# Point mutations in a nanobody modelled against oligoendopeptidase F

The target is oligoendopeptidase F from a Saprospiraceae bacterium, and the sequence used may represent a single domain. The site is a helical surface that mixes hydrophobic and charged side chains. All structures here are models, so every effect on binding is a prediction and not a measurement.

Target sequence: MTDKAKVYLSDLHFEHNQWLSELKFWDEEINSFTKRLEEVVERYNDNEIRAKIEHFQNRFLLNHQAINKQIKEVNKHEKILARYAEHHMSTLENTPVHDHASLRELMQVQRAMYAELKSEYYSFLTKNI

Starting nanobody: EVQLVESGGGLVQAGGSLRLFCAASGFTLSDYYVAWLRQAPGKRREWVALIRSASLIIYADSVKDRFTISRDNAKNTVSLQMNSLKPEDTAIYFCARIDLAFNFLWGQGTQVTVSS

Co-folded model of the target and the binder:
Amino acid sequence: MTDKAKVYLSDLHFEHNQWLSELKFWDEEINSFTKRLEEVVERYNDNEIRAKIEHFQNRFLLNHQAINKQIKEVNKHEKILARYAEHHMSTLENTPVHDHASLRELMQVQRAMYAELKSEYYSFLTKNI
Amino acid sequence: EVQLVESGGGLVQAGGSLRLFCAASGFTLSDYYVAWLRQAPGKRREWVALIRSASLIIYADSVKDRFTISRDNAKNTVSLQMNSLKPEDTAIYFCARIDLAFNFLWGQGTQVTVSS
């Protein structure tokens, strides 16, 4: 059977940095998609197409808010890790480990949500723009 | 009024099964991501399962192959079938609705107790 492994501060820090890189990249993509839609919306007179564009604009705004919330949560955990480092601790107790695992699961959720939104957006562009 | 109500909790022996239900009123569940989370005594809430559609379901590693999340759109419910229950599954189980901005609407929770 597996032994319970120690949880090292450096391993959590590494994963946090990876998540921040992902989130910042998604933020840049959302901004780009939003600007593209602002440029395109003026070209269409069809109410159905304009309604679909407005629908995507709203979804991008909401997803941007979710990305920003998650960035803030990861940074809160980085502050906790910094406090452990100040006290020369290299291993962590159950609470920080559980909080990190909860963040990892939330990252999986957000990744799936964003991928679905992006796929729908590209399909919309291909079919209508 | 917009709310979620969990049911189906109770006491069960280790190795047994329970089915939890989450019923929504005032909105359509299929428009949202829906999750089950749980909170054991003295611990923070942890993710159990999430459903968007039949093709987008996520499970926590600790419950994979034992728990199954599903949605009944006609009844506007989400359920969690829990098999091969262990004492460490003892917790209050919460249903949550999640929108695209990561705003949560929580149910009141239902207690699950697994005796050895």

Residues are numbered sequentially along each chain, without an antibody numbering scheme. Initially, binder residues 100 to 103 in CDR3 lie between the target's R59 to K69 and L106 to M113 stretches. Binder Y33 in CDR1 and R52 in CDR2 meet target E116, while framework residues R44, R45 and W47 cover the target from H98 to V109. Each variant adds one mutation to the reference, the best design so far, and is compared with it.

## A to W at position 101

Predicted binding is weaker. In CDR3, binder A101 rests against target L62 and hydrogen-bonds to target K69 through its backbone. The model cannot place the tryptophan variant reliably, perhaps because the indole ring needs more room than this spot offers.

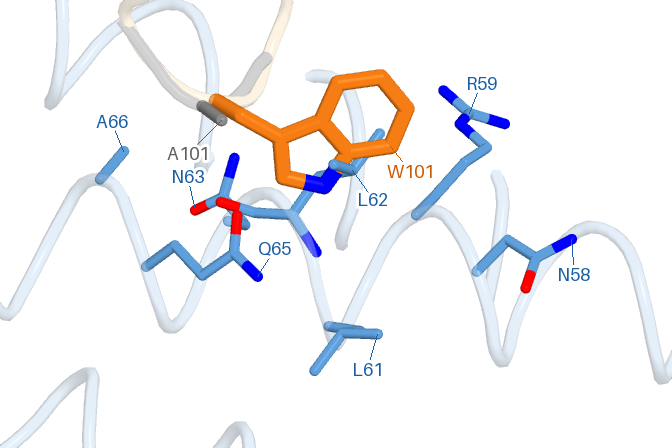
A to W at position 101, overlaid on the reference pose near target L62, Q65 and A66, with the old side chain gray, the new one orange and target residues blue. In every panel, a dashed line is a polar contact in that particular model; some don't hold up in repeat predictions, and the text doesn't count them.

## N to K at position 103

This variant is less likely to bind, by the model. Binder N103 in CDR3 hydrogen-bonds to target K69, whereas the lysine variant has no dependable pose. A longer, positively charged side chain is plausibly a poor neighbor for another lysine.

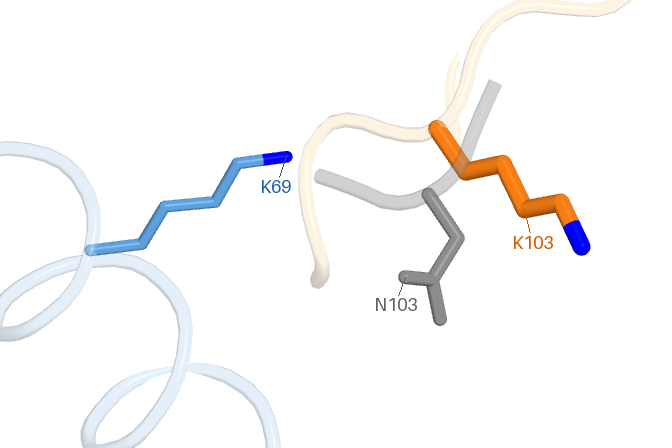
N to K at position 103, with target K69.

## F to L at position 102

Predicted binding is much stronger, and this variant becomes the reference. Binder F102 in CDR3 lies against target A66, L106, V109, Q110 and M113. Leucine keeps A66, L106 and M113, gives up V109 and Q110, and reaches Q70. A smaller, more flexible hydrophobic group may fit between the helices better than a rigid ring.

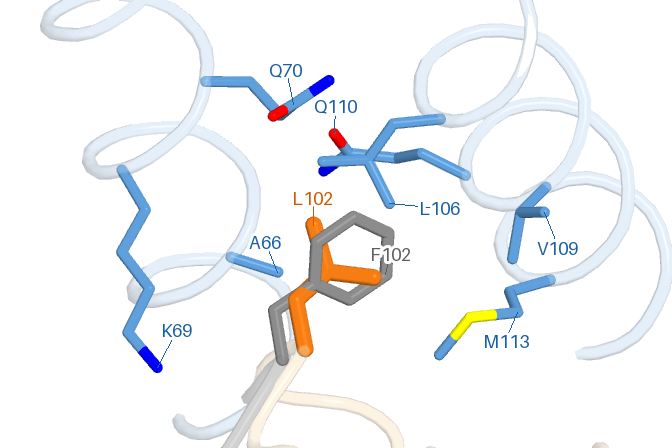
F to L at position 102, among target A66, Q70, L106, V109, Q110 and M113.

## N to L at position 103

With leucine here, predicted binding is far weaker. The binder loses the amide that hydrogen-bonds to target K69, and no reliable complex emerges. A nonpolar group may be unwelcome beside that charged amine.

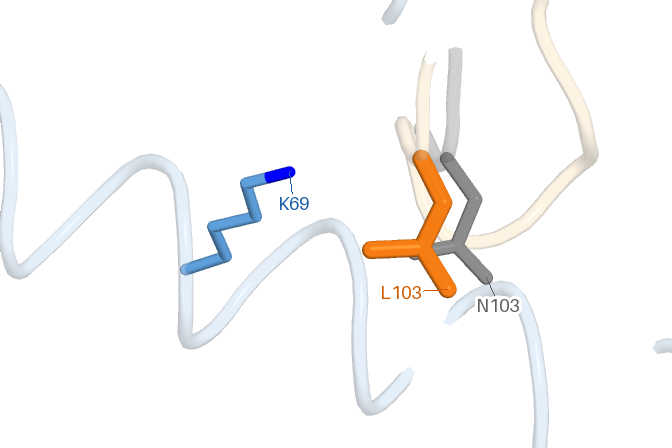
N to L at position 103, with target K69.

## N to S at position 103

Predicted binding is essentially unchanged, and asparagine stays. Serine only grazes target K69, but the binder backbone gains hydrogen bonds from L102 to K69 and from L100 to target N63, and L102 also contacts target Q110. The asparagine's bond therefore seems replaceable, provided the side chain remains small and polar.

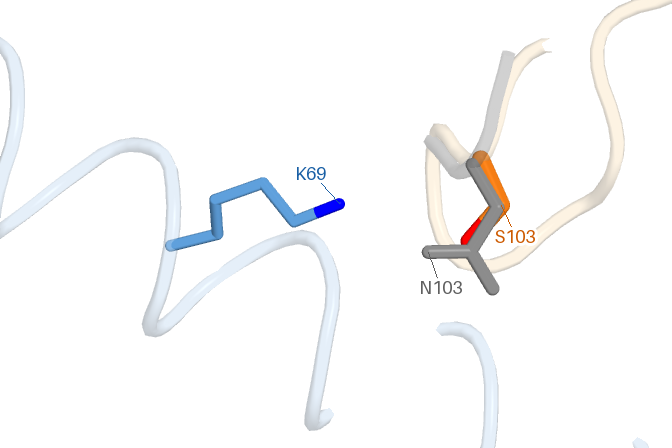
N to S at position 103, with target K69.

## L to R at position 100

The model finds this variant much less likely to bind. Binder L100 in CDR3 sits against target R59, L62 and M113, and with arginine the pose becomes uncertain. The mutation probably disrupts hydrophobic packing while bringing a positive charge close to R59.

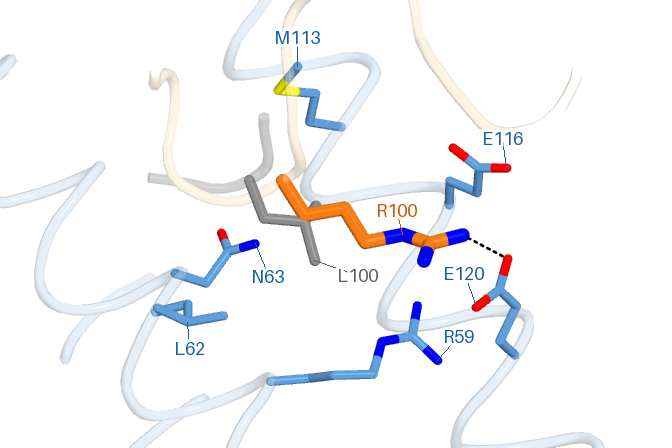
L to R at position 100, near target R59, L62, N63 and M113.

## A to V at position 101

Valine makes predicted binding weaker. It still touches target L62, but the backbone hydrogen bond to target K69 passes from binder position 101 to L102, and binder L100 loses target R59. The branched side chain may nudge the loop out of its preferred position.

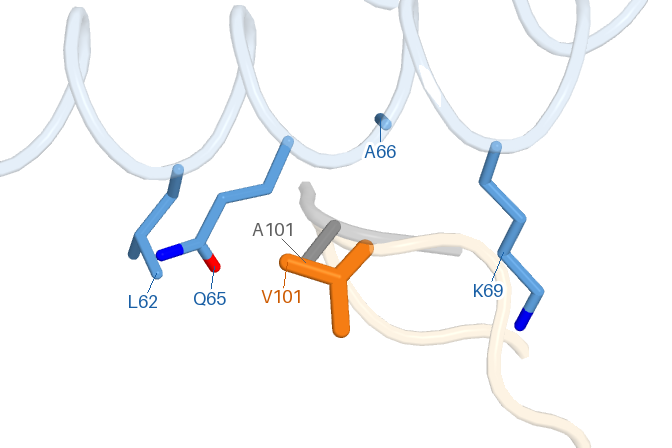
A to V at position 101, near target L62, Q65, A66 and K69.

## A to S at position 101

Predicted binding is much weaker. Serine retains the backbone bond to target K69 but loses the packing against target L62. Binder L100 also leaves target M113, and new contacts from binder I98 to target V109 and binder L102 to target Q110 do not compensate. Since serine is small, the position seems to need nonpolar character as well as compactness.

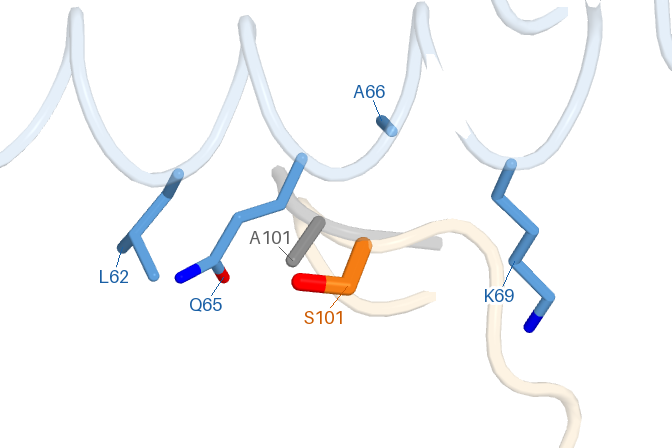
A to S at position 101, near target L62, Q65, A66 and K69.

## A to I at position 54

This variant is more likely to bind, by the model, and is adopted as the reference. Neither side chain at this CDR2 position touches the target consistently. Elsewhere, binder R44 trades its salt bridge with target D99 for contacts with target A101 and S102, including a hydrogen bond to S102. Binder L100 loses target M113, and binder F104 loses target L106. These distant shifts do not clearly explain the gain.

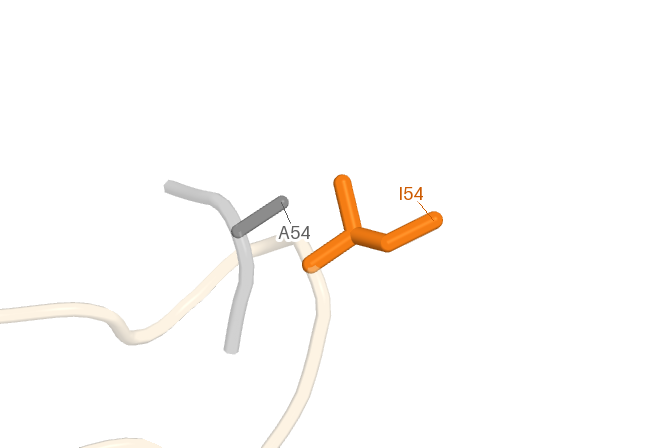
A to I at position 54, with no target residue close enough to be drawn.

## Y to I at position 33

Predicted binding becomes far weaker. Binder Y33 in CDR1 packs against target M113 and hydrogen-bonds to target E116, and isoleucine preserves only the packing. Binder R44 also swings from target A101 and S102 back to D99. Tyrosine likely suits this spot because its ring covers the methionine while its hydroxyl reaches the carboxylate.

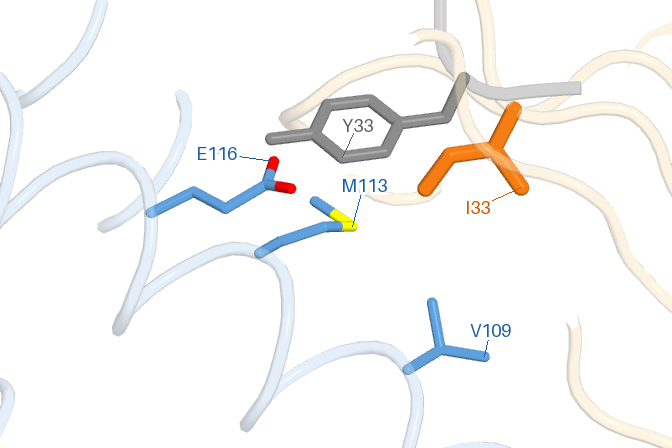
Y to I at position 33, near target V109, M113 and E116.

## A to I at position 101

By the model, this variant is far less likely to bind. No trustworthy pose replaces the one in which binder A101 meets target L62 and K69. As with valine and tryptophan, extra hydrophobic bulk appears hard to accommodate.

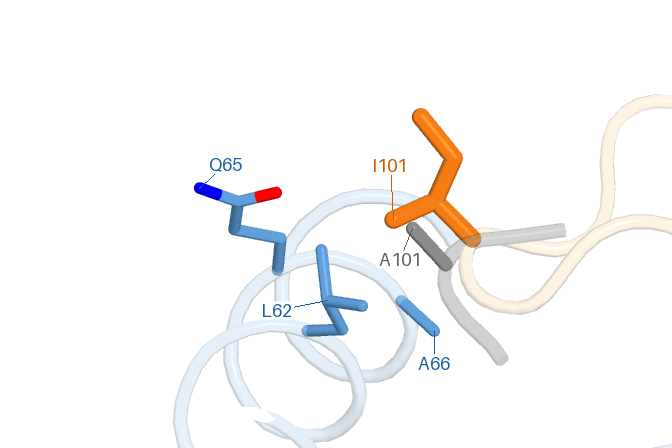
A to I at position 101, near target L62, Q65 and A66.

## L to I at position 100

Predicted binding is much weaker with this isomer. Isoleucine keeps target L62 and adds N63 and M113, but loses R59. Binder I98 also reaches M113, while binder R44 leaves target S102 and binder E46 moves away from the like-charged target E105. Hydrophobicity alone is evidently insufficient, and branching next to the backbone may be the wrong shape here.

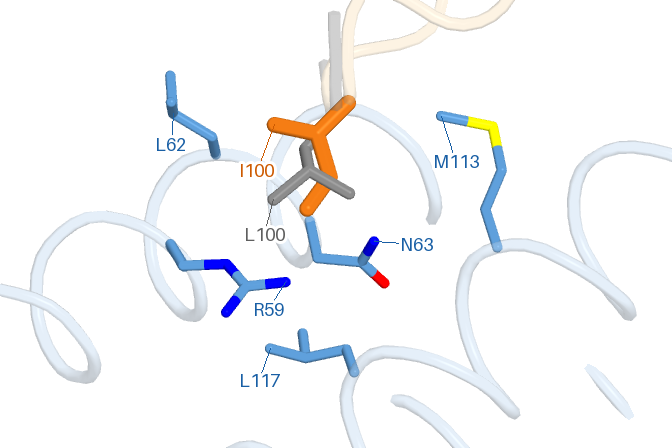
L to I at position 100, near target R59, L62, N63 and M113.

## L to Y at position 50

The variant is about as likely to bind as the reference, by the model, so leucine is retained. Binder L50 in CDR2 only brushes target V109, whereas tyrosine packs against it. Binder Y33 gains packing and a hydrogen bond at target A112, while binder R44 shifts from target A101 and S102 to D99. There seems to be room for a ring, with no net benefit.

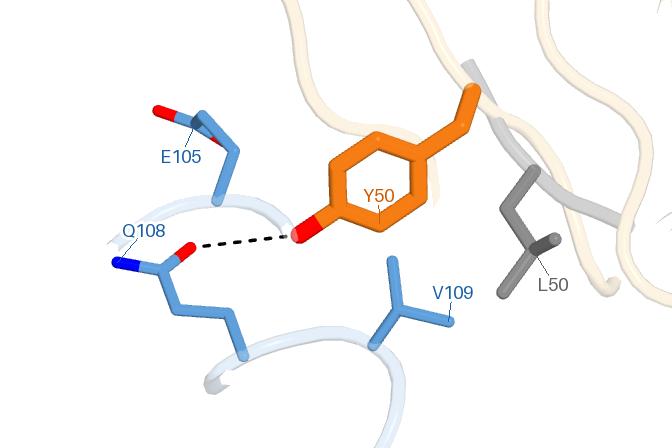
L to Y at position 50, near target E105, Q108 and V109.

## A to D at position 101

Aspartate leaves predicted binding far weaker, and the model settles on no clear pose. Although the backbone of binder A101 bonds to the positively charged target K69, its methyl group meets target L62. A carboxylate against that leucine would probably be costly to strip of water.

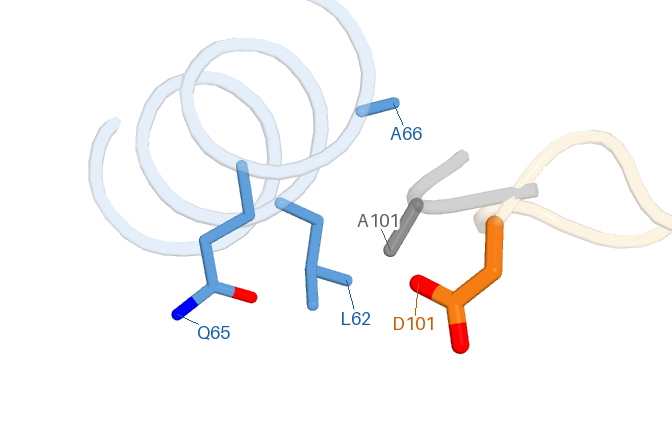
A to D at position 101, near target L62, Q65 and A66.

## R to G at position 52

Predicted binding is much stronger, and the mutation is carried forward. Binder R52 in CDR2 forms a salt bridge with target E116, while glycine makes no lasting contact. Instead, binder I54 now packs against target E116 and E120, and the backbone of binder S55 hydrogen-bonds to E116. Binder L56 loses its packing on E116, and binder R44 leaves target S102. Removing the long side chain, or adding glycine's flexibility, may let CDR2 settle closer to the helix, outweighing the lost salt bridge.

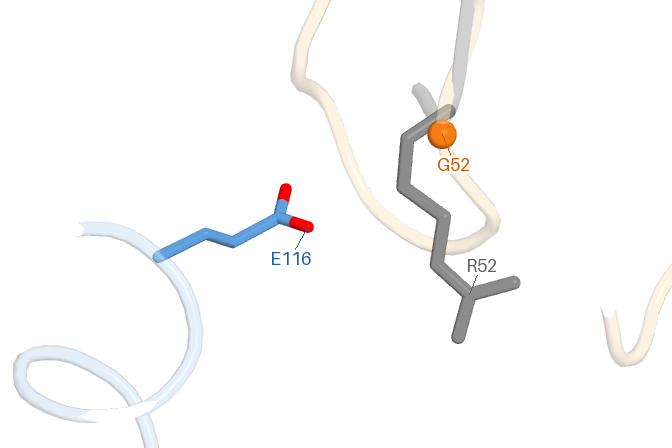
R to G at position 52, with target E116.

## L to T at position 100

This variant is less likely to bind, according to the model. Threonine touches target L62 and N63 but not R59, and binder I54 loses target E116. Like isoleucine, threonine branches next to the backbone and misses R59, which supports a preference for leucine's shape.

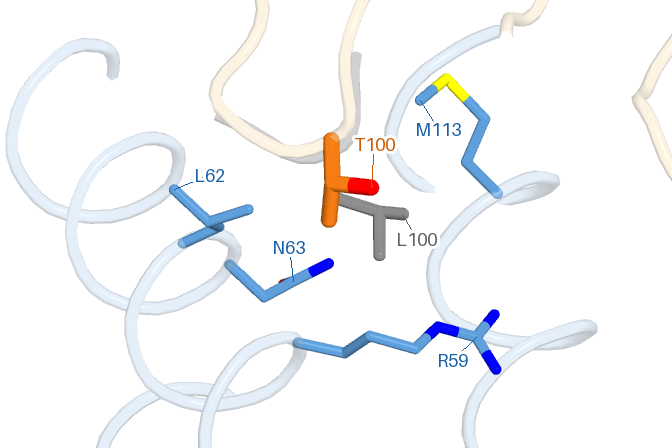
L to T at position 100, near target R59, L62, N63 and M113.

## L to K at position 102

Predicted binding is far weaker. In the current reference, binder L102 packs against target A66, Q70, L106, Q110 and M113, with a backbone bond to K69. Lysine keeps A66 and M113 and hydrogen-bonds to both glutamines, but loses L106 and the K69 bond. Binder R44 also leaves target H98, binder L56 leaves M113, and binder E46 draws away from target E105. The new hydrogen bonds probably cannot repay the cost of placing a charge in a largely hydrophobic pocket.

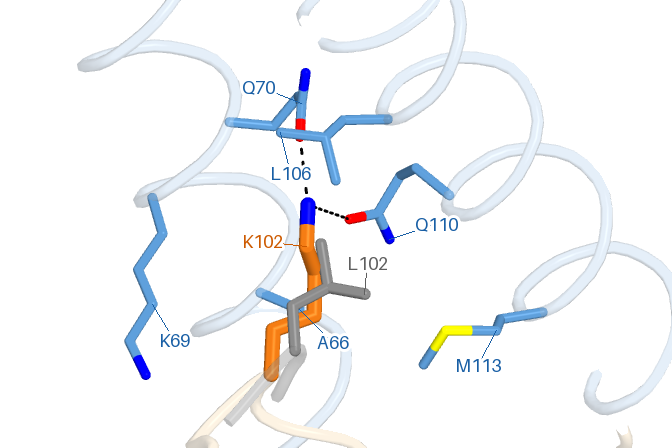
L to K at position 102, among target A66, K69, Q70, L106, Q110 and M113.

## The final design

The best design combines F to L at position 102, A to I at position 54 and R to G at position 52. Its predicted binding is much stronger than that of the starting nanobody, and its interface is modelled with confidence.

Final sequence: EVQLVESGGGLVQAGGSLRLFCAASGFTLSDYYVAWLRQAPGKRREWVALIGSISLIIYADSVKDRFTISRDNAKNTVSLQMNSLKPEDTAIYFCARIDLALNFLWGQGTQVTVSS

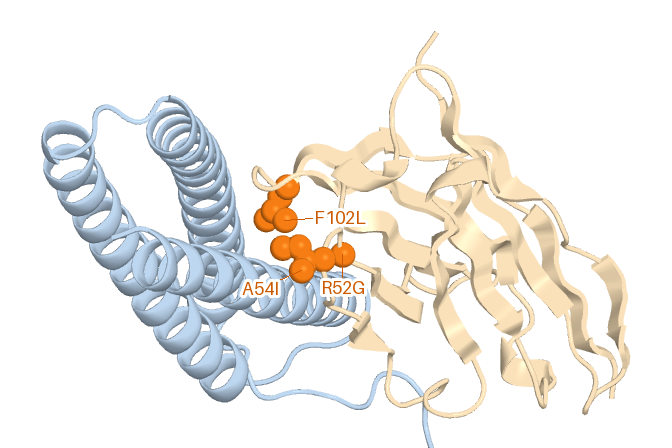
The final complex, with the target pale blue, the binder pale orange and the side chains that differ from the start as orange spheres.

## What the target wants from a binder

The predictions favor a closely fitted, nonpolar CDR3. They prefer leucine at binder position 100 against target R59 and L62, alanine at 101 against L62, and leucine at 102 among A66, Q70, L106, Q110 and M113. Position 103, beside target K69, accepts a small, neutral polar residue, either asparagine or serine.

Around target M113 and E116, they favor tyrosine at binder position 33 and a CDR2 that approaches closely, with glycine at 52, isoleucine at 54 and backbone hydrogen bonds from S55 and L56 to E116. Position 50 tolerates leucine or tyrosine. In the framework, binder R44 and W47 engage target E105 in the final model, although neither is tested by mutation.

The predictions disfavor charged side chains at the tested CDR3 positions, branching next to the backbone at 100, larger or more polar replacements for alanine at 101, and leucine at 103. An added hydrogen bond or an existing salt bridge is no guarantee of stronger predicted binding, and the fit of the loops against the helices appears to matter more.